Design review of a minibinder against a Spirotrichea cyclin

The binder covered a largely helical surface of a cyclin from Spirotrichea, where aliphatic and aromatic side chains lay among charged ones. The target sequence, possibly a single domain of the protein, was: MRFQLRIYDANYDFREDTTNGGKGETPFVQNPTLEELYYYCKYVIISGRMEKEIPILCLVYIERFLTKTGVLMNHANWKRLTLISLILASKIWDDDSLENVHFPQVLPDITLKEIASLEKVFLQLIDFDLVIRGAEYAKYYFVLKTFAQSFNSSLPMGPLPVEKMSELQNNTLKAETELRERYNVKVSLKKTM

The starting design was a 63-residue, three-helix minibinder: SDSEEAMAEFEAAAKKRLAEIEKAAGGGLSDSEREVLDLLLIFAYMFFAMSEDDYEDFLRRFR

Computed backbone of the complex, before any changes:
């Protein structure tokens, strides 16, 4: 499968590392190694005390973002894209999710202001569409299961967590409402100009 | 450690799977397609294979 992606220039936060000052950063495409990507994502998940299911929710949000924006995932944006997708997934899934202020304490290369900016931009670009349907969760569950079987036939094969899906729907409504108020309240109060 | 051996085995299996996917796609994947596929591979491992002991061991490395 090939992604139908186009260059996206309206999301400067996700491309800034490649185009800040410009010329020297293009096309030294130094994608993260598999190991580098693994340890970064694992570190964020563990440091954020995120539940086991978060990777599936993260994939749903990443797909939604890439599809809506046409942004290409690359060496310049993979950290920011995975980080904010994991944080938002945790806010939807985890009852006791960490607040944004905690992530700079464990991730020394990002500030609270940068996390808030990423969060706002990401949410605006997916139109605050945080709903994860059971079919979307199941799709990625079985995609991951298929990849796991390809790697090692001894990997455990778990059932779909139906109870967690019901909780997800409720938590998503609450989280979406809060995030819309946090980032949309100023726009709503202004009316037309 | 046991985490390092498991990661090495995962990495070898993942590289083999990536090569199979590239062949089936009729040539090389774009860099963007490769990044997304790498993410799928690591999350498959984390979701189905990561143990609580790996969790604690990982935290020790990054403290």
């Amino acid at each position: 499968m090939r992604f139908q992606l186009r260059i996206y220039d309206a999301n400067y936060d996700f491309r800034e590392d490649t185009t800040n000052g410009g010329k020297g950063e293009t096309p030294f495409v130094q994608n993260p190694t598999l190991e580098e990507l693994y340890y970064y994502c694992k570190y964020v998940i563990i440091s954020g005390r995120m539940e086991k299911e978060i990777p599936i929710l993260c994939l749903v949000y990443i797909e939604r973002f890439l599809t809506k924006t046409g942004v290409l995932m690359n060496h310049a944006n993979w950290k920011r894209l995975t980080l904010i997708s994991l944080i938002l997934a945790s806010k939807i899934w985890d009852d006791d999710s960490l607040e944004n202020v905690h992530f700079p304490q464990v991730l020394p290369d990002i500030t609270l202001k940068e996390i808030a900016s990423l969060e706002k931009v990401f949410l605006q670009l997916i139109d605050f569409d945080l709903v994860i349907r059971g079919a979307e969760y199941a799709k990625y569950y079985f995609v991951l299961k298929t990849f796991a079987q390809s790697f090692n036939s001894s990997l455990p094969m778990g059932p779909l967590p139906v109870e967690k899906m019901s909780e997800l729907q409720n938590n998503t409504l609450k989280a979406e409402t809060e995030l819309r108020e946090r980032y949309n309240v100023k726009v709503s109060l202004k009316k037309t100009m | 450690s046991d985490s390092e051996e498991a990661m090495a085995e995962f990495e070898a299996a993942a590289k083999k799977r990536l090569a199979e996917i590239e062949k089936a796609a009729g040539g090389g994947l774009s860099d963007s397609e490769r990044e997304v596929l790498d993410l799928l591979l690591i999350f498959a491992y984390m979701f189905f294979a990561m143990s609580e002991d790996d969790y604690e061991d990982f935290l020790r490395r990054f403290r």

Every structure and binding outcome here came from computation rather than experiment. Each mutant was built on the best design so far, called the baseline, and compared with it.

At the start, the binder's second helix ran across target Leu34, Tyr38, Cys41, Leu59 and Phe147. Its first helix reached target Tyr38 and Phe151, and its third lay against target Tyr43 and Ile46.

The first mutant combined Leu37Val and Phe43His in the second helix, and predicted binding deteriorated sharply. Binder Leu37 had rested on target Phe147, while binder Phe43 had sat among target Cys41, Pro55, Cys58, Leu59 and Leu144. The mutant could not be docked with confidence. A polar histidine plausibly suited that nonpolar pocket poorly, but the shorter valine may have shared the blame.

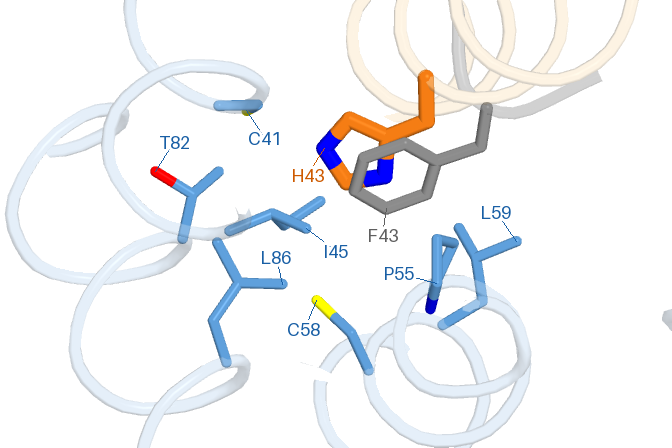
Phe43His overlaid on the baseline pose near target Cys41, Pro55, Cys58 and Leu59, with the old side chain gray, the new one orange and target residues blue. Each close-up shows one of several predicted models, with close polar atoms joined by dashes; the text counts only contacts that most of the models share.

With Leu37Asp installed, the design was predicted to be a far inferior binder. No reliable placement emerged. Aspartate put a charge where leucine had covered target Phe147, and the cost of shielding that charge from water may have been responsible.

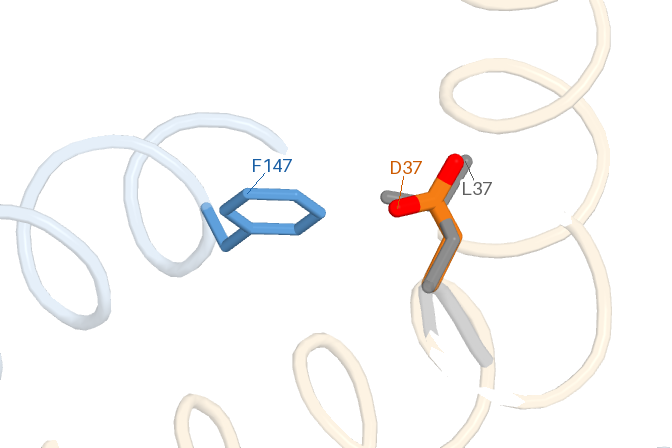
Leu37Asp beside target Phe147.

Following Ile42Thr in the second helix, the design was expected to bind much more tightly. The isoleucine had touched target Leu34, Leu37, Tyr38 and Cys41, whereas threonine kept only Cys41. Elsewhere, binder Phe10 gained target Tyr38, and binder Glu35 traded its contact with target Met73 for a hydrogen bond to the Asn74 backbone. Binder Phe47 lost a backbone hydrogen bond to target Lys52. The smaller side chain may have let the helices settle better, though the contacts did not establish this. Thr42 entered the baseline.

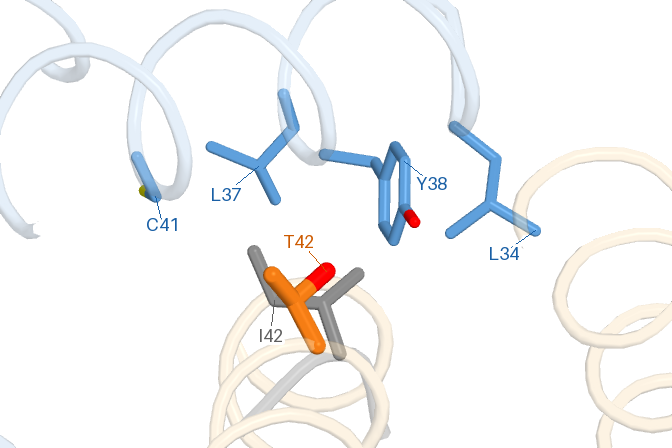
Ile42Thr with target Leu34, Leu37, Tyr38 and Cys41.

For Phe48Glu, late in the second helix, predicted binding fell steeply. The ring had nestled among target Tyr141, Leu144, Lys145, Ala148 and Leu155, and without it the modelled complex was uncertain. Although Lys145 offered an opposite charge, glutamate presumably could not replace so much nonpolar surface.

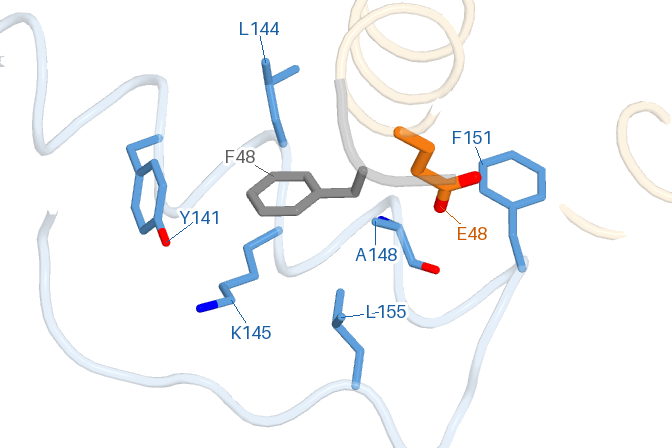
Phe48Glu overlaid on the baseline pose among target Tyr141, Leu144, Lys145, Ala148 and Leu155.

With Leu40Glu and Ala44His in the second helix, the model indicated a much poorer binder. Binder Leu40 had bridged target Leu59 and Phe147, and binder Ala44 had fitted against target Leu144, Phe147 and Ala148. No trustworthy pose was found. A buried charge, a ring crowded into an alanine's space, or both could have been the cause.

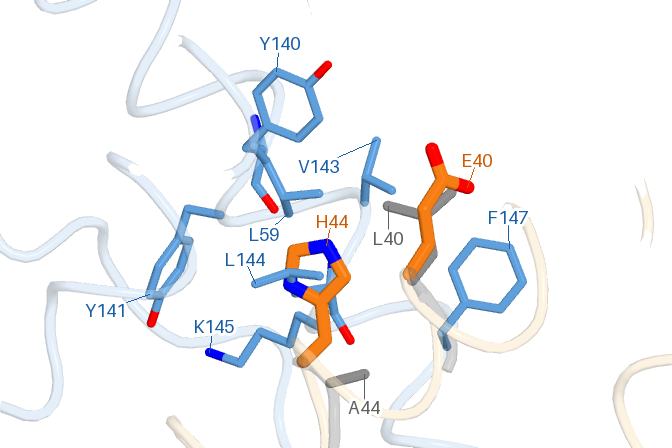
Leu40Glu and Ala44His overlaid on the baseline pose near target Leu59, Leu144 and Phe147.

After Met7Phe and Leu40Thr, the design was predicted to bind far more tightly. In the first helix, Phe7 kept the methionine's partners, target Glu35, Tyr38 and Tyr39, perhaps offering the tyrosines a broader, more rigid surface. Thr40 stayed on target Phe147 but gave up Leu59. Binder Arg17 also reached target Phe147, while binder Glu35 returned to target Met73 and lost its links to Asn74 and His75. Neither substitution could be credited alone, and both were carried into the baseline.

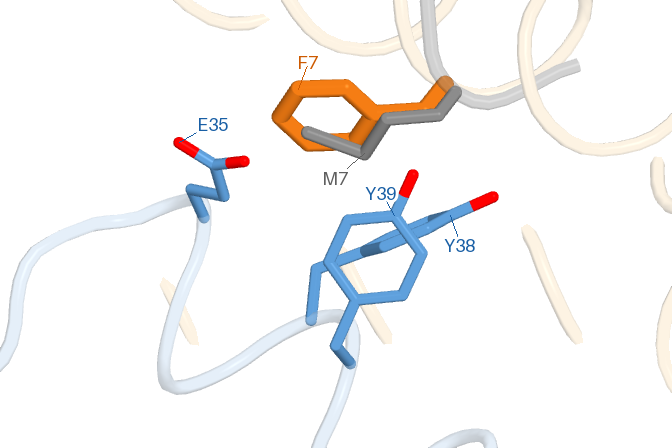
Met7Phe against target Glu35, Tyr38 and Tyr39.

The next mutant paired Ala14Arg with Glu35Met, and computed binding deteriorated greatly. In the first helix, Ala14 had touched target Phe151, whereas arginine lay against target Leu34. In the second, Met35 retained the glutamate's contacts with target Asn31, Pro32 and Met73 and added Asn74. The arginine may have been too large for the alanine's place, or this loop may have preferred a polar partner. The pairing left that open.

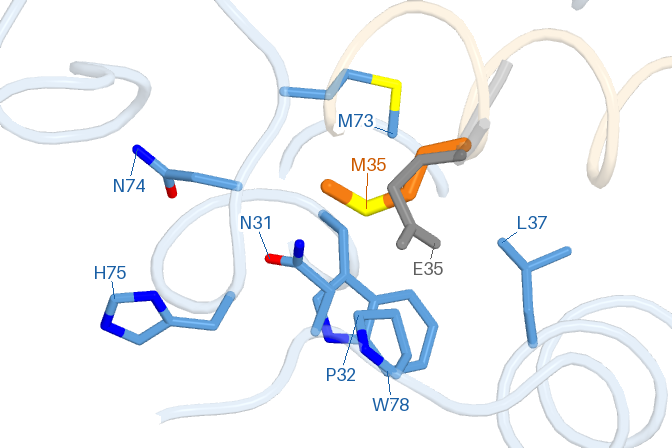
Glu35Met near target Asn31, Pro32, Met73 and Asn74.

With Ser3Leu near the start of the first helix, the design became a far weaker binder in prediction. Serine had only grazed target Tyr39 and Lys42, and the leucine made a backbone hydrogen bond with Tyr39. However, binder Ala14 left target Phe151, and binder Asp31 lost its hydrogen bond to target Asn31. These distant changes suggested a shifted pose, which new contacts with target Leu34 and Met73 apparently did not offset.

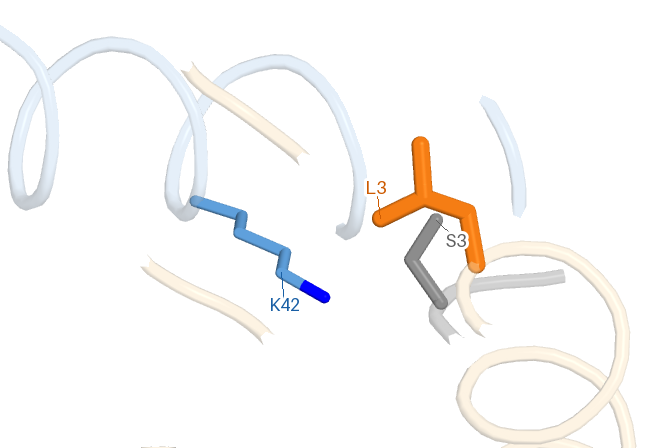
Ser3Leu near target Lys42.

Following Ala6Asp and Asp31Ser, the design was expected to bind much less tightly. In the first helix, Asp6 merely brushed target Tyr38, as alanine had, along with Lys42. In the second, Ser31 scarcely reached target Asn31, to which the aspartate had been hydrogen bonded. Binder Ala49 also lost target Phe151, and binder Phe58 lost target Tyr39. The missing hydrogen bond was a plausible contributor, but its effect was not isolated.

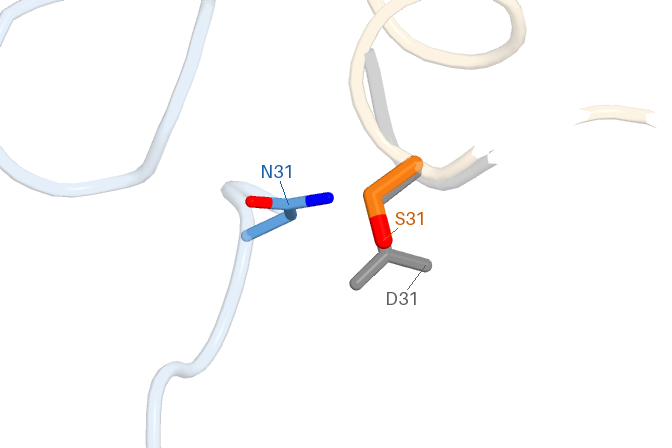
Asp31Ser beside target Asn31.

For Leu41Met in the second helix, predicted binding stayed about the same. Leucine had touched target Phe147 and Phe151, and methionine kept only Phe147. A flexible nonpolar chain of similar size seemed an adequate replacement, but the baseline retained Leu41.

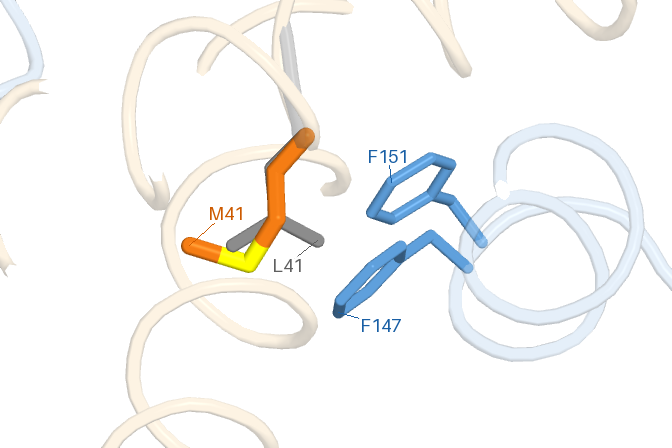
Leu41Met with target Phe147 and Phe151.

With Ala6Asn and Phe48Met installed, the design was modelled as a much inferior binder. Asn6 remained at the fringe of target Tyr38. Met48 held target Lys145, Ala148 and Leu155 but lost Tyr141 and Leu144, and the binder's Ala14 and Asp31 lost their partners too. Together with the glutamate result, this suggested that position 48 needed the breadth of a ring, although Asn6 may have contributed.

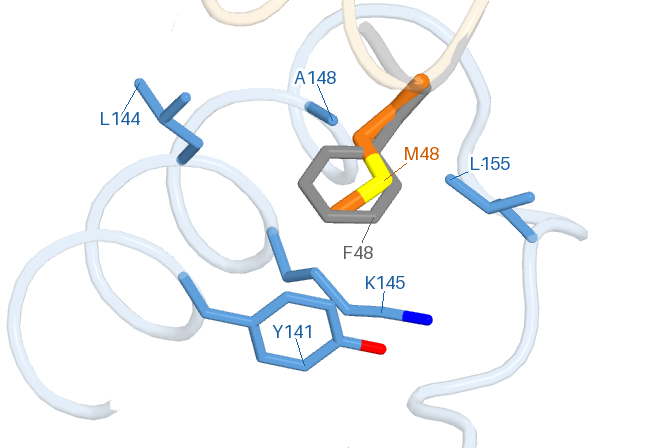
Phe48Met among target Tyr141, Leu144, Lys145, Ala148 and Leu155.

After Phe43Leu, the design was predicted to bind less tightly. Leucine preserved contacts with target Cys41, Pro55, Cys58 and Leu59, but no longer reached Leu86. Binder Phe10 and Ala14 also came off target Phe151. Leucine probably matched the pocket's chemistry while filling it less completely, which would fit a milder setback than that of the histidine-containing mutant.

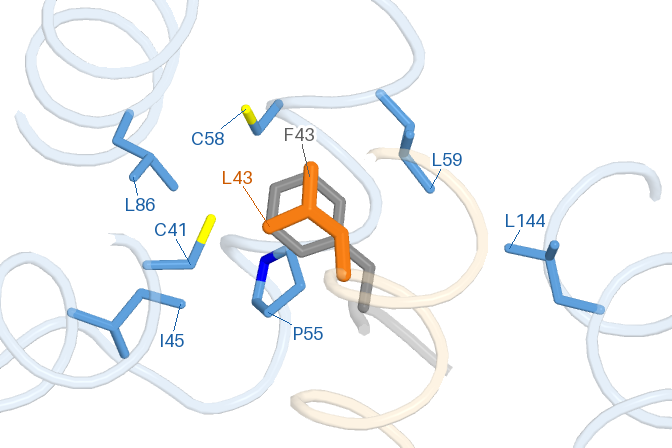
Phe43Leu among target Cys41, Pro55, Cys58, Leu59 and Leu86.

For Phe10Tyr in the first helix, computed binding dropped sharply. Phenylalanine had spanned target Leu34, Tyr38 and Phe151. Tyrosine kept the aromatic partners but lost Leu34, while binder Met46 lost target Cys41 and binder Asp31 lost its hydrogen bond. The added hydroxyl may have been hard to accommodate without moving the binder.

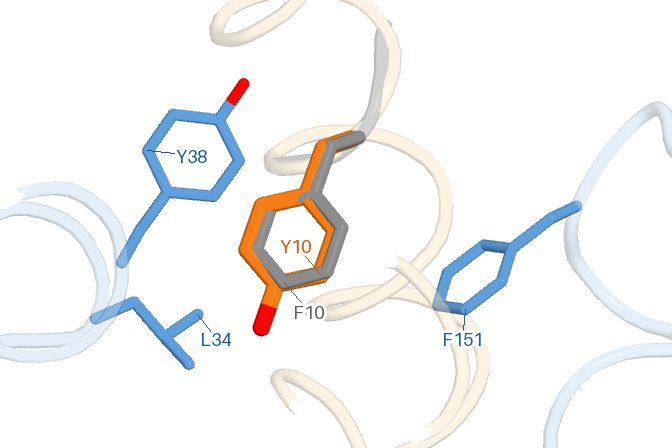
Phe10Tyr with target Leu34, Tyr38 and Phe151.

With Phe10Val in place, the prediction was for a far poorer binder. The mutant had no dependable pose. Valine was nonpolar but probably too short to bridge target Leu34, Tyr38 and Phe151. Taken with the tyrosine result, this implied a site selective for size and shape.

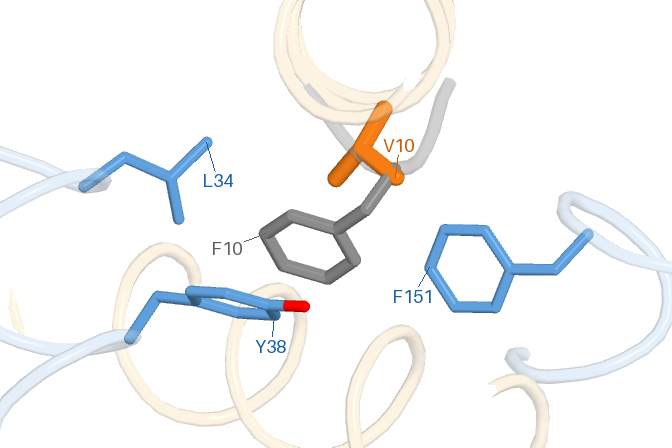
Phe10Val overlaid on the baseline pose near target Leu34, Tyr38 and Phe151.

Following Leu41Phe, the design was expected to bind far less tightly. The ring kept target Phe147 and lost Phe151, but methionine had done the same without penalty, so that loss alone was no explanation. Here binder Ala14 also left target Phe151, and binder Arg17 left target Phe147. The bulky, rigid ring may have displaced the neighbouring first helix.

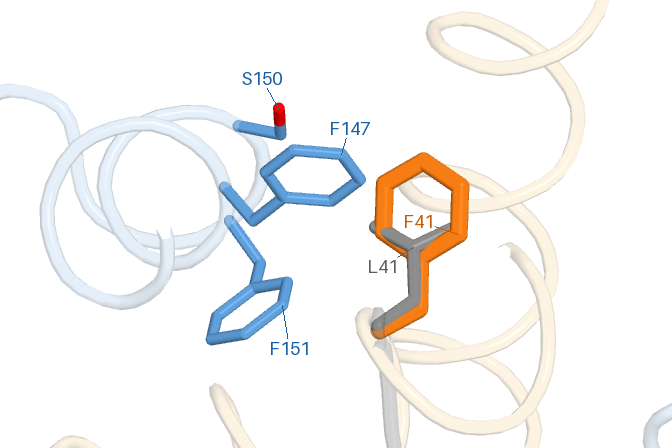
Leu41Phe near target Phe147, Ser150 and Phe151.

The best design overall carried Met7Phe, Leu40Thr and Ile42Thr. It had a confidently modelled interface and was predicted to bind far better than the start. Its sequence was: SDSEEAFAEFEAAAKKRLAEIEKAAGGGLSDSEREVLDLTLTFAYMFFAMSEDDYEDFLRRFR

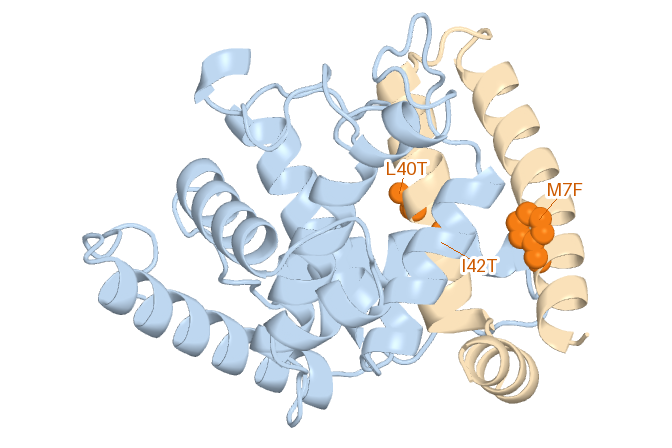
The final complex, with the target pale blue, the binder pale orange and the side chains that differ from the start as orange spheres.

Against this target, the predictions favored phenylalanine at binder position 10 between target Leu34, Tyr38 and Phe151, at 43 in the pocket around target Cys41, Leu59 and Leu86, and at 48 against target Tyr141 and Leu144. Beside target Phe147, they favored leucine at binder position 37 and leucine or methionine at 41. Threonine was preferred to isoleucine at 42, and Phe7 with Thr40 was favored as a pair. On less direct evidence, the binder's Ala14 and Ala44 were best left small, and its Asp31 and Glu35 left polar beside target Asn31.

The predictions argued against charges on the nonpolar patches at binder positions 37 and 48, smaller side chains at 10 and 43, a hydroxyl on the ring at 10, a ring at 41 and leucine at 3. Relieving the like-charge approach of binder Glu11 to target Glu35 was not enough, since it disappeared in many mutants with weaker predicted binding.